User: How can a small binder satisfy a site that combines an exposed strand edge, greasy side chains and nearby charges? The target is the biotin carboxyl carrier protein of acetyl-CoA carboxylase from Clostridium, and the binder has 75 residues.

Target sequence: MINISDLEKILEIVEKHNISHFEFEQEKSKVIIDKENSKKCDLNNEDVYNEQDKKMINLKEDNKESDVQKIYIKSELAGTFYIRKEEGAEEFVKLHDVINENTVVGLIEVMKLFNEVESGINGEVIDILVKDGDFVEYGQPLFEIKPI

Starting binder: GYEIERLRITPEEDKYGKLELPIDLYVKSDDVIKVAFEMIERALMYAKYHPRVKYINLYVENEKGEEVTIPVTLN

Predicted complex (target, then binder):
């Protein structure tokens, strides 16, 4: 059950951050706050011609490898990648390991918390594209997998 | 503090290239509301530096099955 202190905290959070909509739901309590932002300073007169040209470039086939299907386990978050649970531990997976969709293949440290990276794919690890401690971006390939 | 049993963050991209961050957090805590406030502030700080993030959907549950849900839309 939320109390007045909780409501004050909610208002503080909404005021402090660039939020247009905030909901809080717990048991039978629901708080909804919509923040009408004043100005979308959409004052950009960027008749920026060059931005339209990007559509034409989208026709470029970036798959130059004769379109051989390559399957990757990709990062779902931007953060620091670790291939082992802790210093001194064994790697979650090694080159040529056979894994299933539920196999944990690494960790990504994000928001000061560790998030497990699950394979999502049944197959064999044929390449490891990142190193322990590397920063990775959303969508970055981490492992190349040969599907089984 | 609280002990985290499980954290799962499974981003999804919409057709406009914006990211939704579903955050599922399972904790050992008697105060699930405080945990939810801590986590949503961390998620908002993350979003500050990752401007593709448009939506955050936080879910927190403790061992007793007490739940908090915080959907947020960013500008």
């Amino acid at each position: 059950m939320i109390n007045i202190s909780d409501l004050e905290k909610i208002l503080e959070i909404v005021e402090k951050h660039n939020i247009s909509h905030f909901e809080f739901e717990q048991e039978k309590s629901k708080v909804i706050i919509d923040k009408e932002n004043s100005k979308k300073c959409d004052l950009n007169n960027e008749d920026v011609y060059n931005e339209q040209d990007k559509k034409m470039i989208n026709l470029k086939e970036d798959n130059k490898e004769s379109d051989v299907q390559k399957i990757y386990i990709k990062s779902e978050l931007a953060g620091t990648f670790y291939i082992r649970k802790e210093e001194g531990a064994e790697e979650f997976v090694k080159l040529h390991d056979v894994i299933n969709e539920n196999t944990v293949v690494g960790l990504i440290e994000v928001m000061k918390l560790f998030n497990e990276v699950e394979s999502g794919i049944n197959g064999e690890v044929i390449d490891i594209l990142v190193k322990d401690g590397d920063f990775v971006e959303y969508g970055q390939p981490l492992f190349e997998i040969k599907p089984i | 503090g609280y002990e985290i049993e499980r954290l799962r963050i499974t981003p999804e991209e919409d057709k406009y290239g914006k990211l939704e961050l579903p955050i599922d957090l399972y904790v050992k805590s008697d105060d699930v509301i405080k945990v939810a406030f801590e986590m949503i502030e961390r998620a908002l700080m993350y979003a500050k530096y990752h401007p593709r993030v448009k939506y955050i959907n936080l879910y927190v549950e403790n061992e007793k099955g007490e739940e908090v849900t915080i959907p947020v839309t960013l500008n």

Advisor: It has to cover nonpolar surface while finding partners for the polar groups it buries. All structures and binding outcomes here are computed predictions, not measurements.

In the starting model, the binder's fourth strand pairs with the backbone of target S20, H21, E23 and E25. Its helix lies against the target helix around K9 and I13 and reaches target M111, while its first strand meets target L77 and L113. Each step is built on and compared with the current lead, the best design so far.

User: What does F37→W do?

Advisor: It underperforms in silico. On the binder helix, F37 rests against target D6, K9, I10 and F24. Tryptophan's larger ring may fit poorly there, but the variant cannot be placed reliably, so that is an inference.

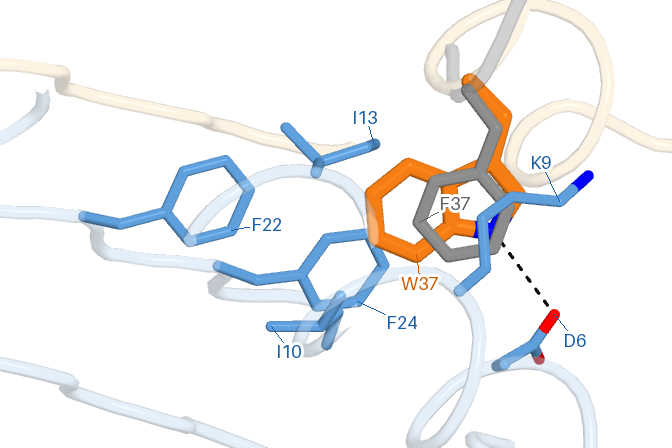
F37→W beside target D6, K9, I10 and F24, with the old side chain gray, the new one orange and target residues blue. These views use one predicted model apiece and draw its polar contacts as dashes; the text follows the consensus of the predictions, so the two can differ.

User: And R42→I + L44→H?

Advisor: The pair is predicted to be severely damaging. In the lead's helix, R42 lies against target M111, and L44 against target H17 and I19. Polar histidine may suit that patch less well than leucine, though no dependable model emerges and either mutation could be responsible.

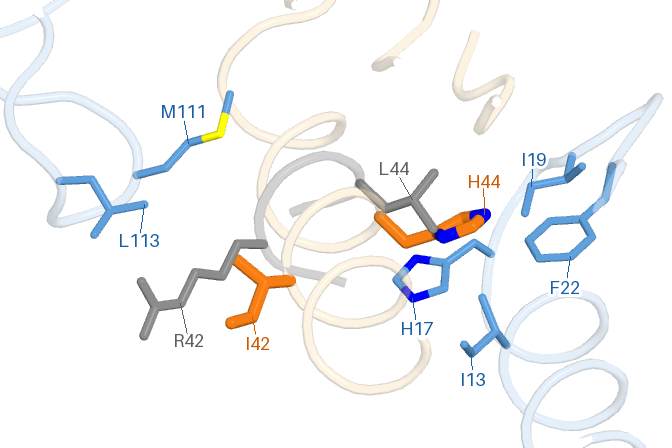
R42→I + L44→H overlaid on the earlier pose, near target H17, I19 and M111.

User: What about L44→V + R52→K?

Advisor: This scores below the lead, and its placement is uncertain. Valine is shorter than leucine and less suited to a helix, so it may cover target H17 and I19 poorly. Binder loop residue R52 only grazes target Y138, but its mutation could contribute too.

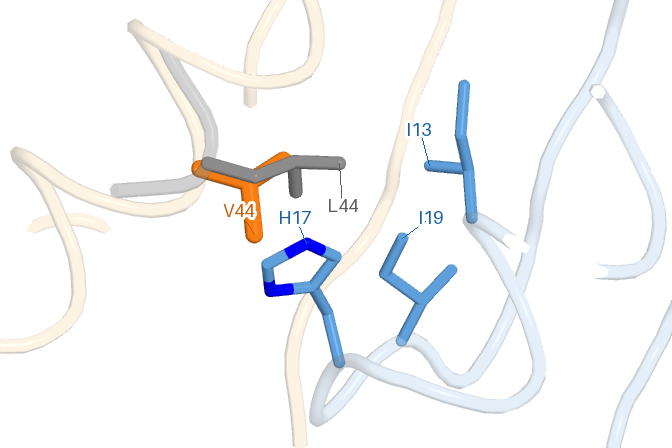
L44→V near target I13, H17 and I19.

User: How does L21→V + V68→T + N75→Q fare?

Advisor: It underperforms badly in silico. In the lead, second-strand L21 brushes target L77 and M111, fourth-strand V68 meets target F24 and Q26, and terminal N75 hydrogen-bonds to target N18 and N37. Threonine could put a hydroxyl against an aromatic ring, but without a trustworthy structure the cause stays open.

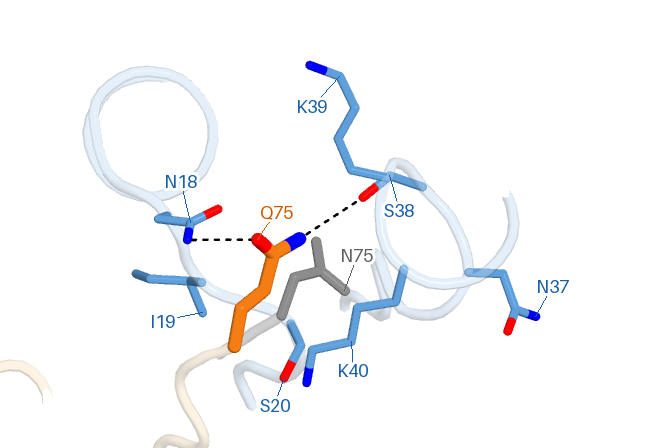
N75→Q near target N18, S20 and N37.

User: And L19→M + F37→V + R42→L?

Advisor: That scores far below the lead, with no settled binding arrangement. Binder L19, on the second strand, had touched target Y138, and R42 target M111. Valine may be too small to replace F37 against target I10 and F24, although this step does not isolate it.

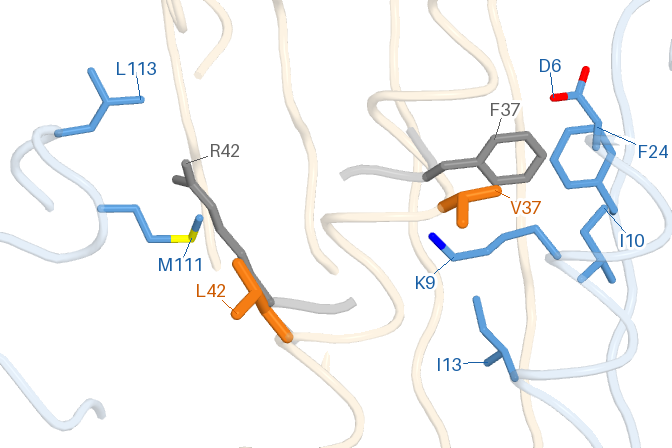
F37→V + R42→L with target I10, F24 and M111.

User: What happens with P11→G + N75→D?

Advisor: It is predicted to be very damaging. Glycine removes the first-strand ring that sat against target E76 and L77 and loosens the backbone, while aspartate turns the amide near target N18 and N37 into a charge. Either could matter, and the modelled complex is too uncertain to say.

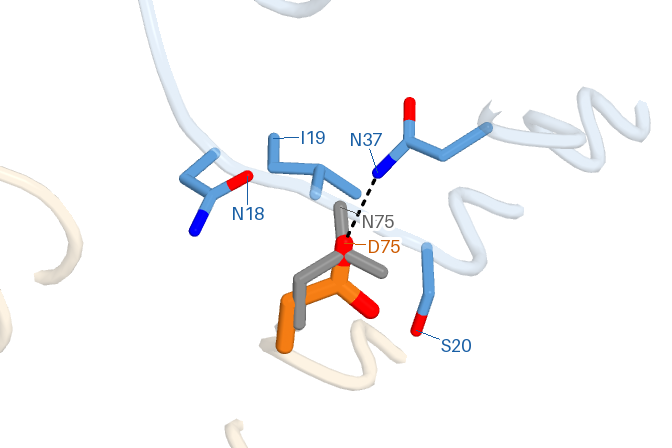
N75→D beside target N18, S20 and N37.

User: What about T73→I?

Advisor: It is predicted to be tolerated, leaving the lead unchanged. Both residues hydrogen-bond through their backbone to target S20 and H21 and lean on H21. Strand pairing needs no side-chain hydroxyl, which probably explains the tie.

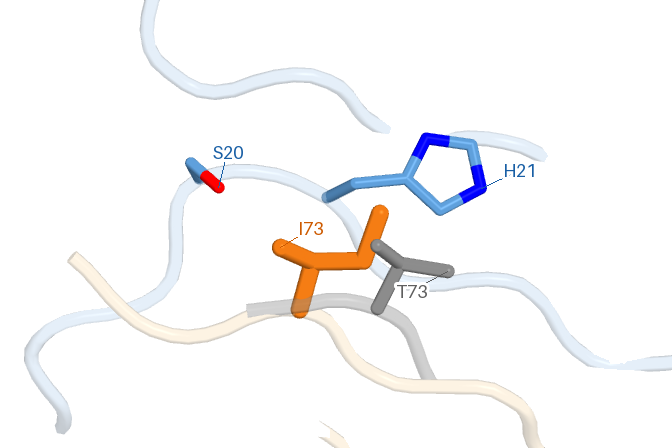
T73→I against target S20 and H21.

User: And L74→A + N75→D?

Advisor: The variant scores far below the lead and has no reliable placement. Alanine trims the fourth-strand side chain that covered target I19, and aspartate again alters the partner of target N18. Its recurrence makes D75 suspect, but it has not appeared alone.

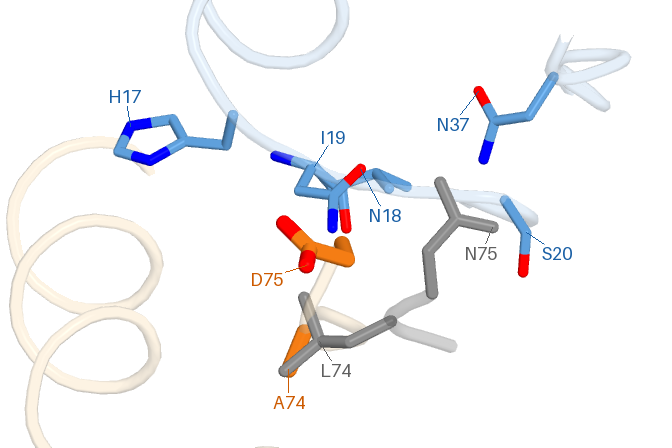
L74→A + N75→D overlaid on the earlier pose, near target N18, I19 and N37.

User: What does L7→A + P11→T + E41→L give?

Advisor: It underperforms sharply in silico. On the first strand, L7 had covered target L113, and P11 target E76 and L77. On the helix, leucine cannot keep E41's salt bridge to target K9. With no credible structure, these possible costs cannot be separated.

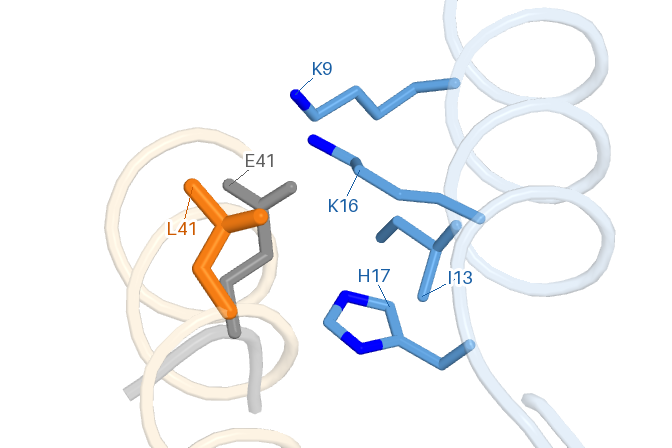
E41→L overlaid on the earlier pose, near target K9, I13 and K16.

User: How about H50→Y + T73→Y?

Advisor: This scores about level with the lead, which stays. Binder loop residue H50 touched target A78; tyrosine also reaches target L77 and Y138 and hydrogen-bonds to A78's backbone. Binder Y73 preserves the strand pairing. Losses elsewhere, including binder E41's salt bridge to target K9, may offset the gains.

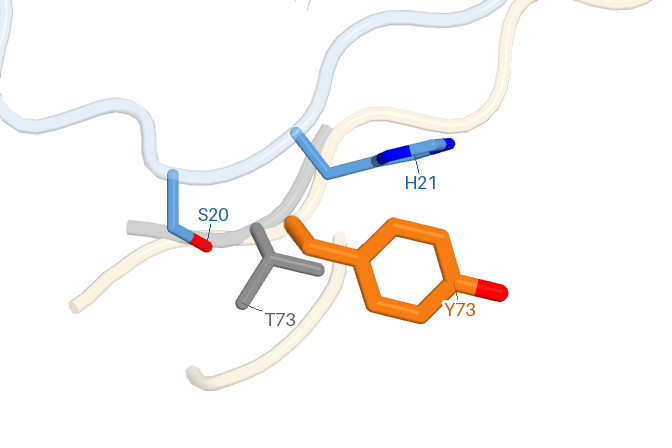
T73→Y against target S20 and H21.

User: And L7→H?

Advisor: It is predicted to be highly advantageous and becomes the current lead. Leucine offered only nonpolar contact with target L113. Histidine keeps that and adds hydrogen bonds to target N115 and the backbone of target F114. A ring that both packs and satisfies polar neighbors seems to suit this spot, even though binder I4 loses touch with L113.

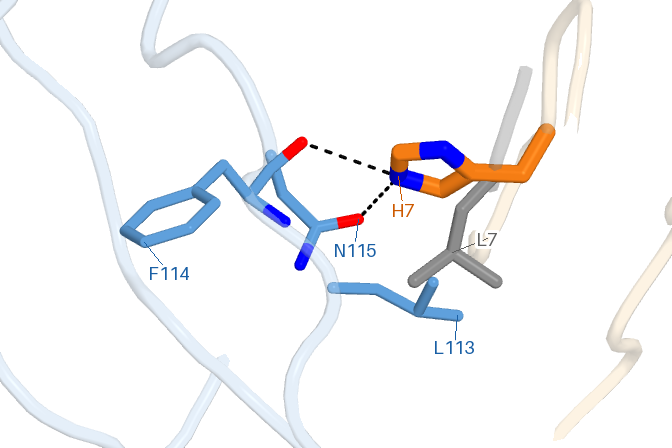
L7→H beside target L113, F114 and N115.

User: What about H7→M + I9→Y + V68→I?

Advisor: It scores far below the new lead. Methionine still touches target L113 but loses the hydrogen bonds to F114 and N115. Binder Y9 extends its contact from target L77 to V110 and M111, and I68 stays on target F24 and Q26. Given the previous step, losing histidine is a likely cause, though the others may share it.

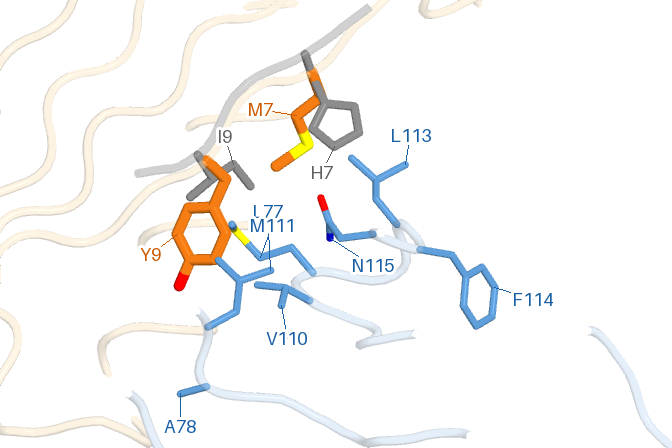
H7→M + I9→Y near target L77, M111, L113 and N115.

User: And I33→K + F37→Q + T73→H?

Advisor: Together they are predicted to be strongly damaging. On the binder helix, K33 gives up target F24 and hydrogen-bonds to the backbone of target M1, while Q37 retains only target D6. Binder H73 touches target H21 but loses the backbone bonds to S20 and H21. Both nonpolar cover and strand pairing erode, and either may explain the drop.

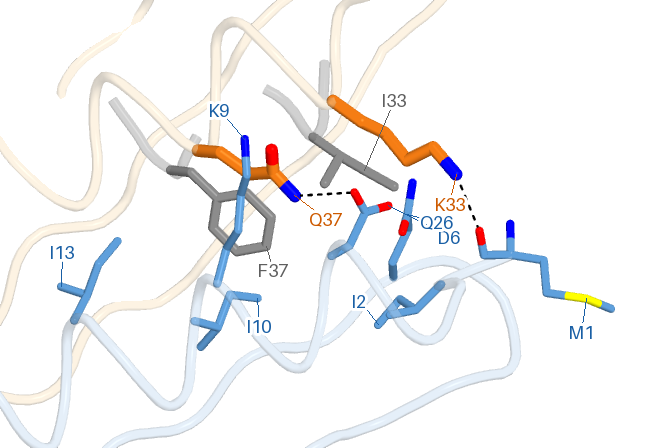
I33→K + F37→Q near target M1, D6, I10 and Q26.

User: How does F37→R + R52→K do?

Advisor: It underperforms by a wide margin in silico. R37 forms a salt bridge with target D6, but sits near positively charged K9 and abandons I10 and F24. Binder E41 loses its bridge to target K9, and K52 lets go of target Y138. The new ion pair apparently cannot repay these losses.

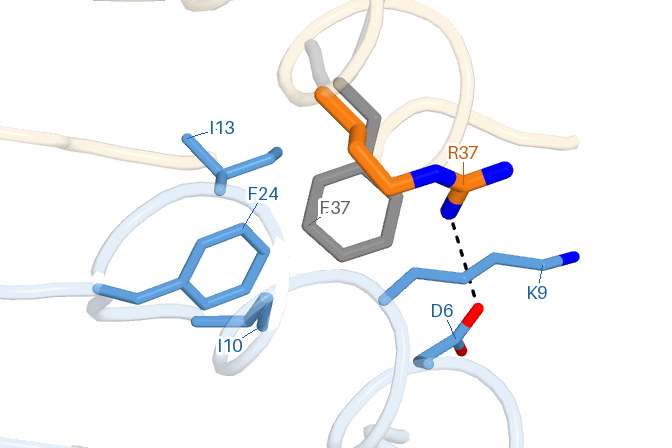
F37→R among target D6, K9, I10 and F24.

User: What about P11→L + H50→Q?

Advisor: This outperforms the lead in silico, and both mutations are carried forward with H7. Leucine keeps proline's contact with target L77 and adds Y138, plausibly extending the nonpolar cover. Q50, like the histidine in the previous lead, only skims target A78 and F135. Binder E41 also gains a salt bridge to target K16. The contacts point toward L11, but neither mutation is isolated.

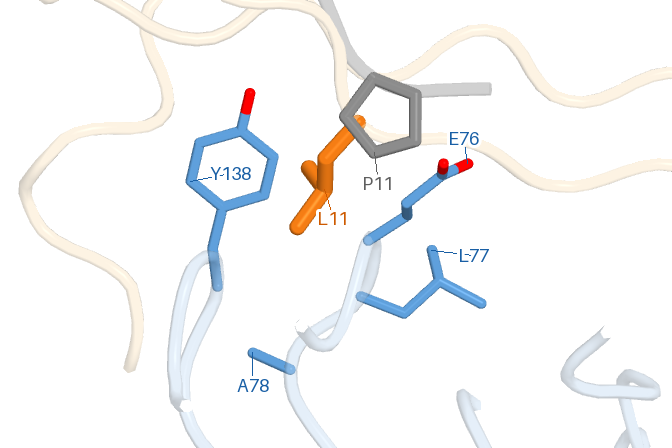
P11→L beside target L77 and Y138.

User: And F37→L?

Advisor: It is predicted to be tolerated, and the lead keeps F37. Leucine maintains contact with target D6, K9, I10 and F24 and adds I13. A nonpolar side chain of suitable size therefore seems sufficient, with no need for an aromatic ring.

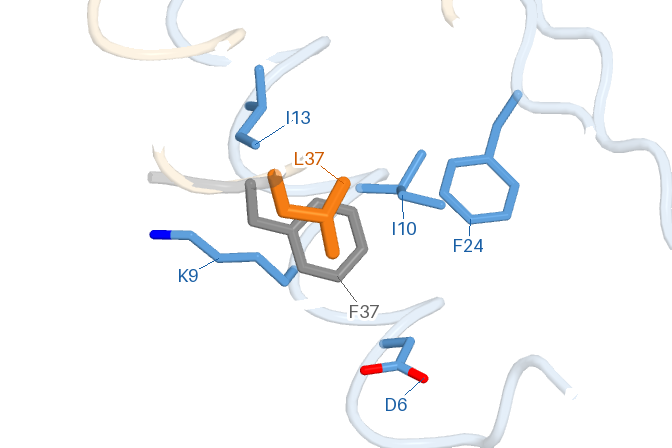
F37→L among target K9, I10, I13 and F24.

User: What does K18→R + P22→F + P71→K do?

Advisor: It scores above the lead, and all three mutations are kept. Binder positions 18 and 22, on the second strand, have no lasting target contact before or after. K71 pairs with and rests against target E23 just as proline did. Elsewhere, binder I9 gains target V110 and binder L21 gains target M111. Replacing prolines may regularize the strands, but the mutated residues' own contacts do not explain the gain.

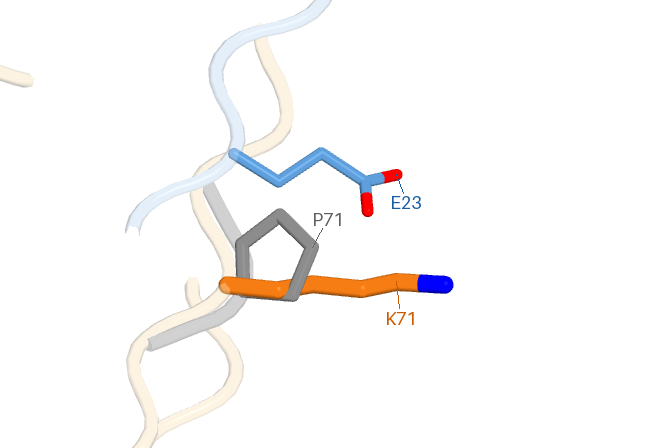
P71→K beside target E23.

User: And R42→N + L74→V + N75→G?

Advisor: The result scores about even with the lead and is not adopted. N42 loses arginine's hydrogen bond to the backbone of target M111, while position 74 is peripheral before and after. G75 gives up side-chain contacts but keeps the backbone pairing with target N18 and bonds to S20. The original side chains thus appear dispensable in this setting.

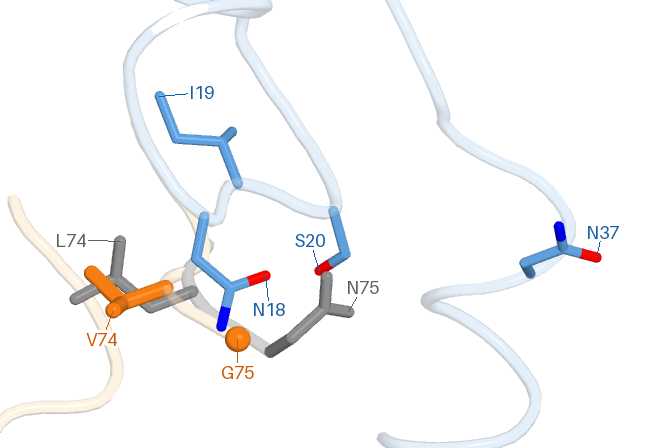
L74→V + N75→G near target N18, I19 and S20.

User: Which design comes out best overall?

Advisor: The one carrying L7→H + P11→L + K18→R + P22→F + H50→Q + P71→K. It scores far above the start, and its interface is predicted with confidence.

Final binder: GYEIERHRITLEEDKYGRLELFIDLYVKSDDVIKVAFEMIERALMYAKYQPRVKYINLYVENEKGEEVTIKVTLN

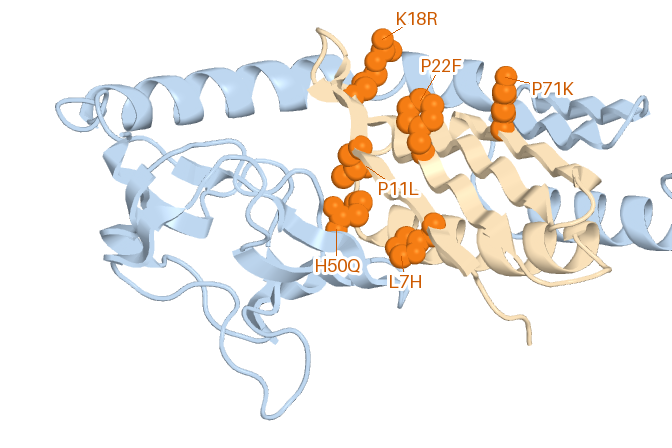
The final complex, with the target pale blue, the binder pale orange and side chains that differ from the start as orange spheres.

User: So what does this target want from a binder?

Advisor: The predictions most clearly favor histidine at binder position 7, covering target L113 while hydrogen-bonding to F114 and N115. At position 37 they favor phenylalanine or leucine against target I10 and F24. Tryptophan underperforms there, as do combinations containing valine, glutamine or arginine.

With less certainty, they favor leucine at 11 against target L77 and Y138, and at 44 against target H17 and I19. The best model also surrounds target M111 with binder I9, L21, I23 and Y46, and sets acidic E41 opposite target K9 and K16.

Along binder positions 69 to 75, backbone pairing appears to matter more than side-chain identity: position 73 accepts threonine, isoleucine or tyrosine with that pairing intact. The changes to avoid are those that break the pairing, remove the hydrogen bonds at position 7 or trade nonpolar cover of target F24 for polar groups. Aspartate at 75 also warrants caution, although it appears only in combinations.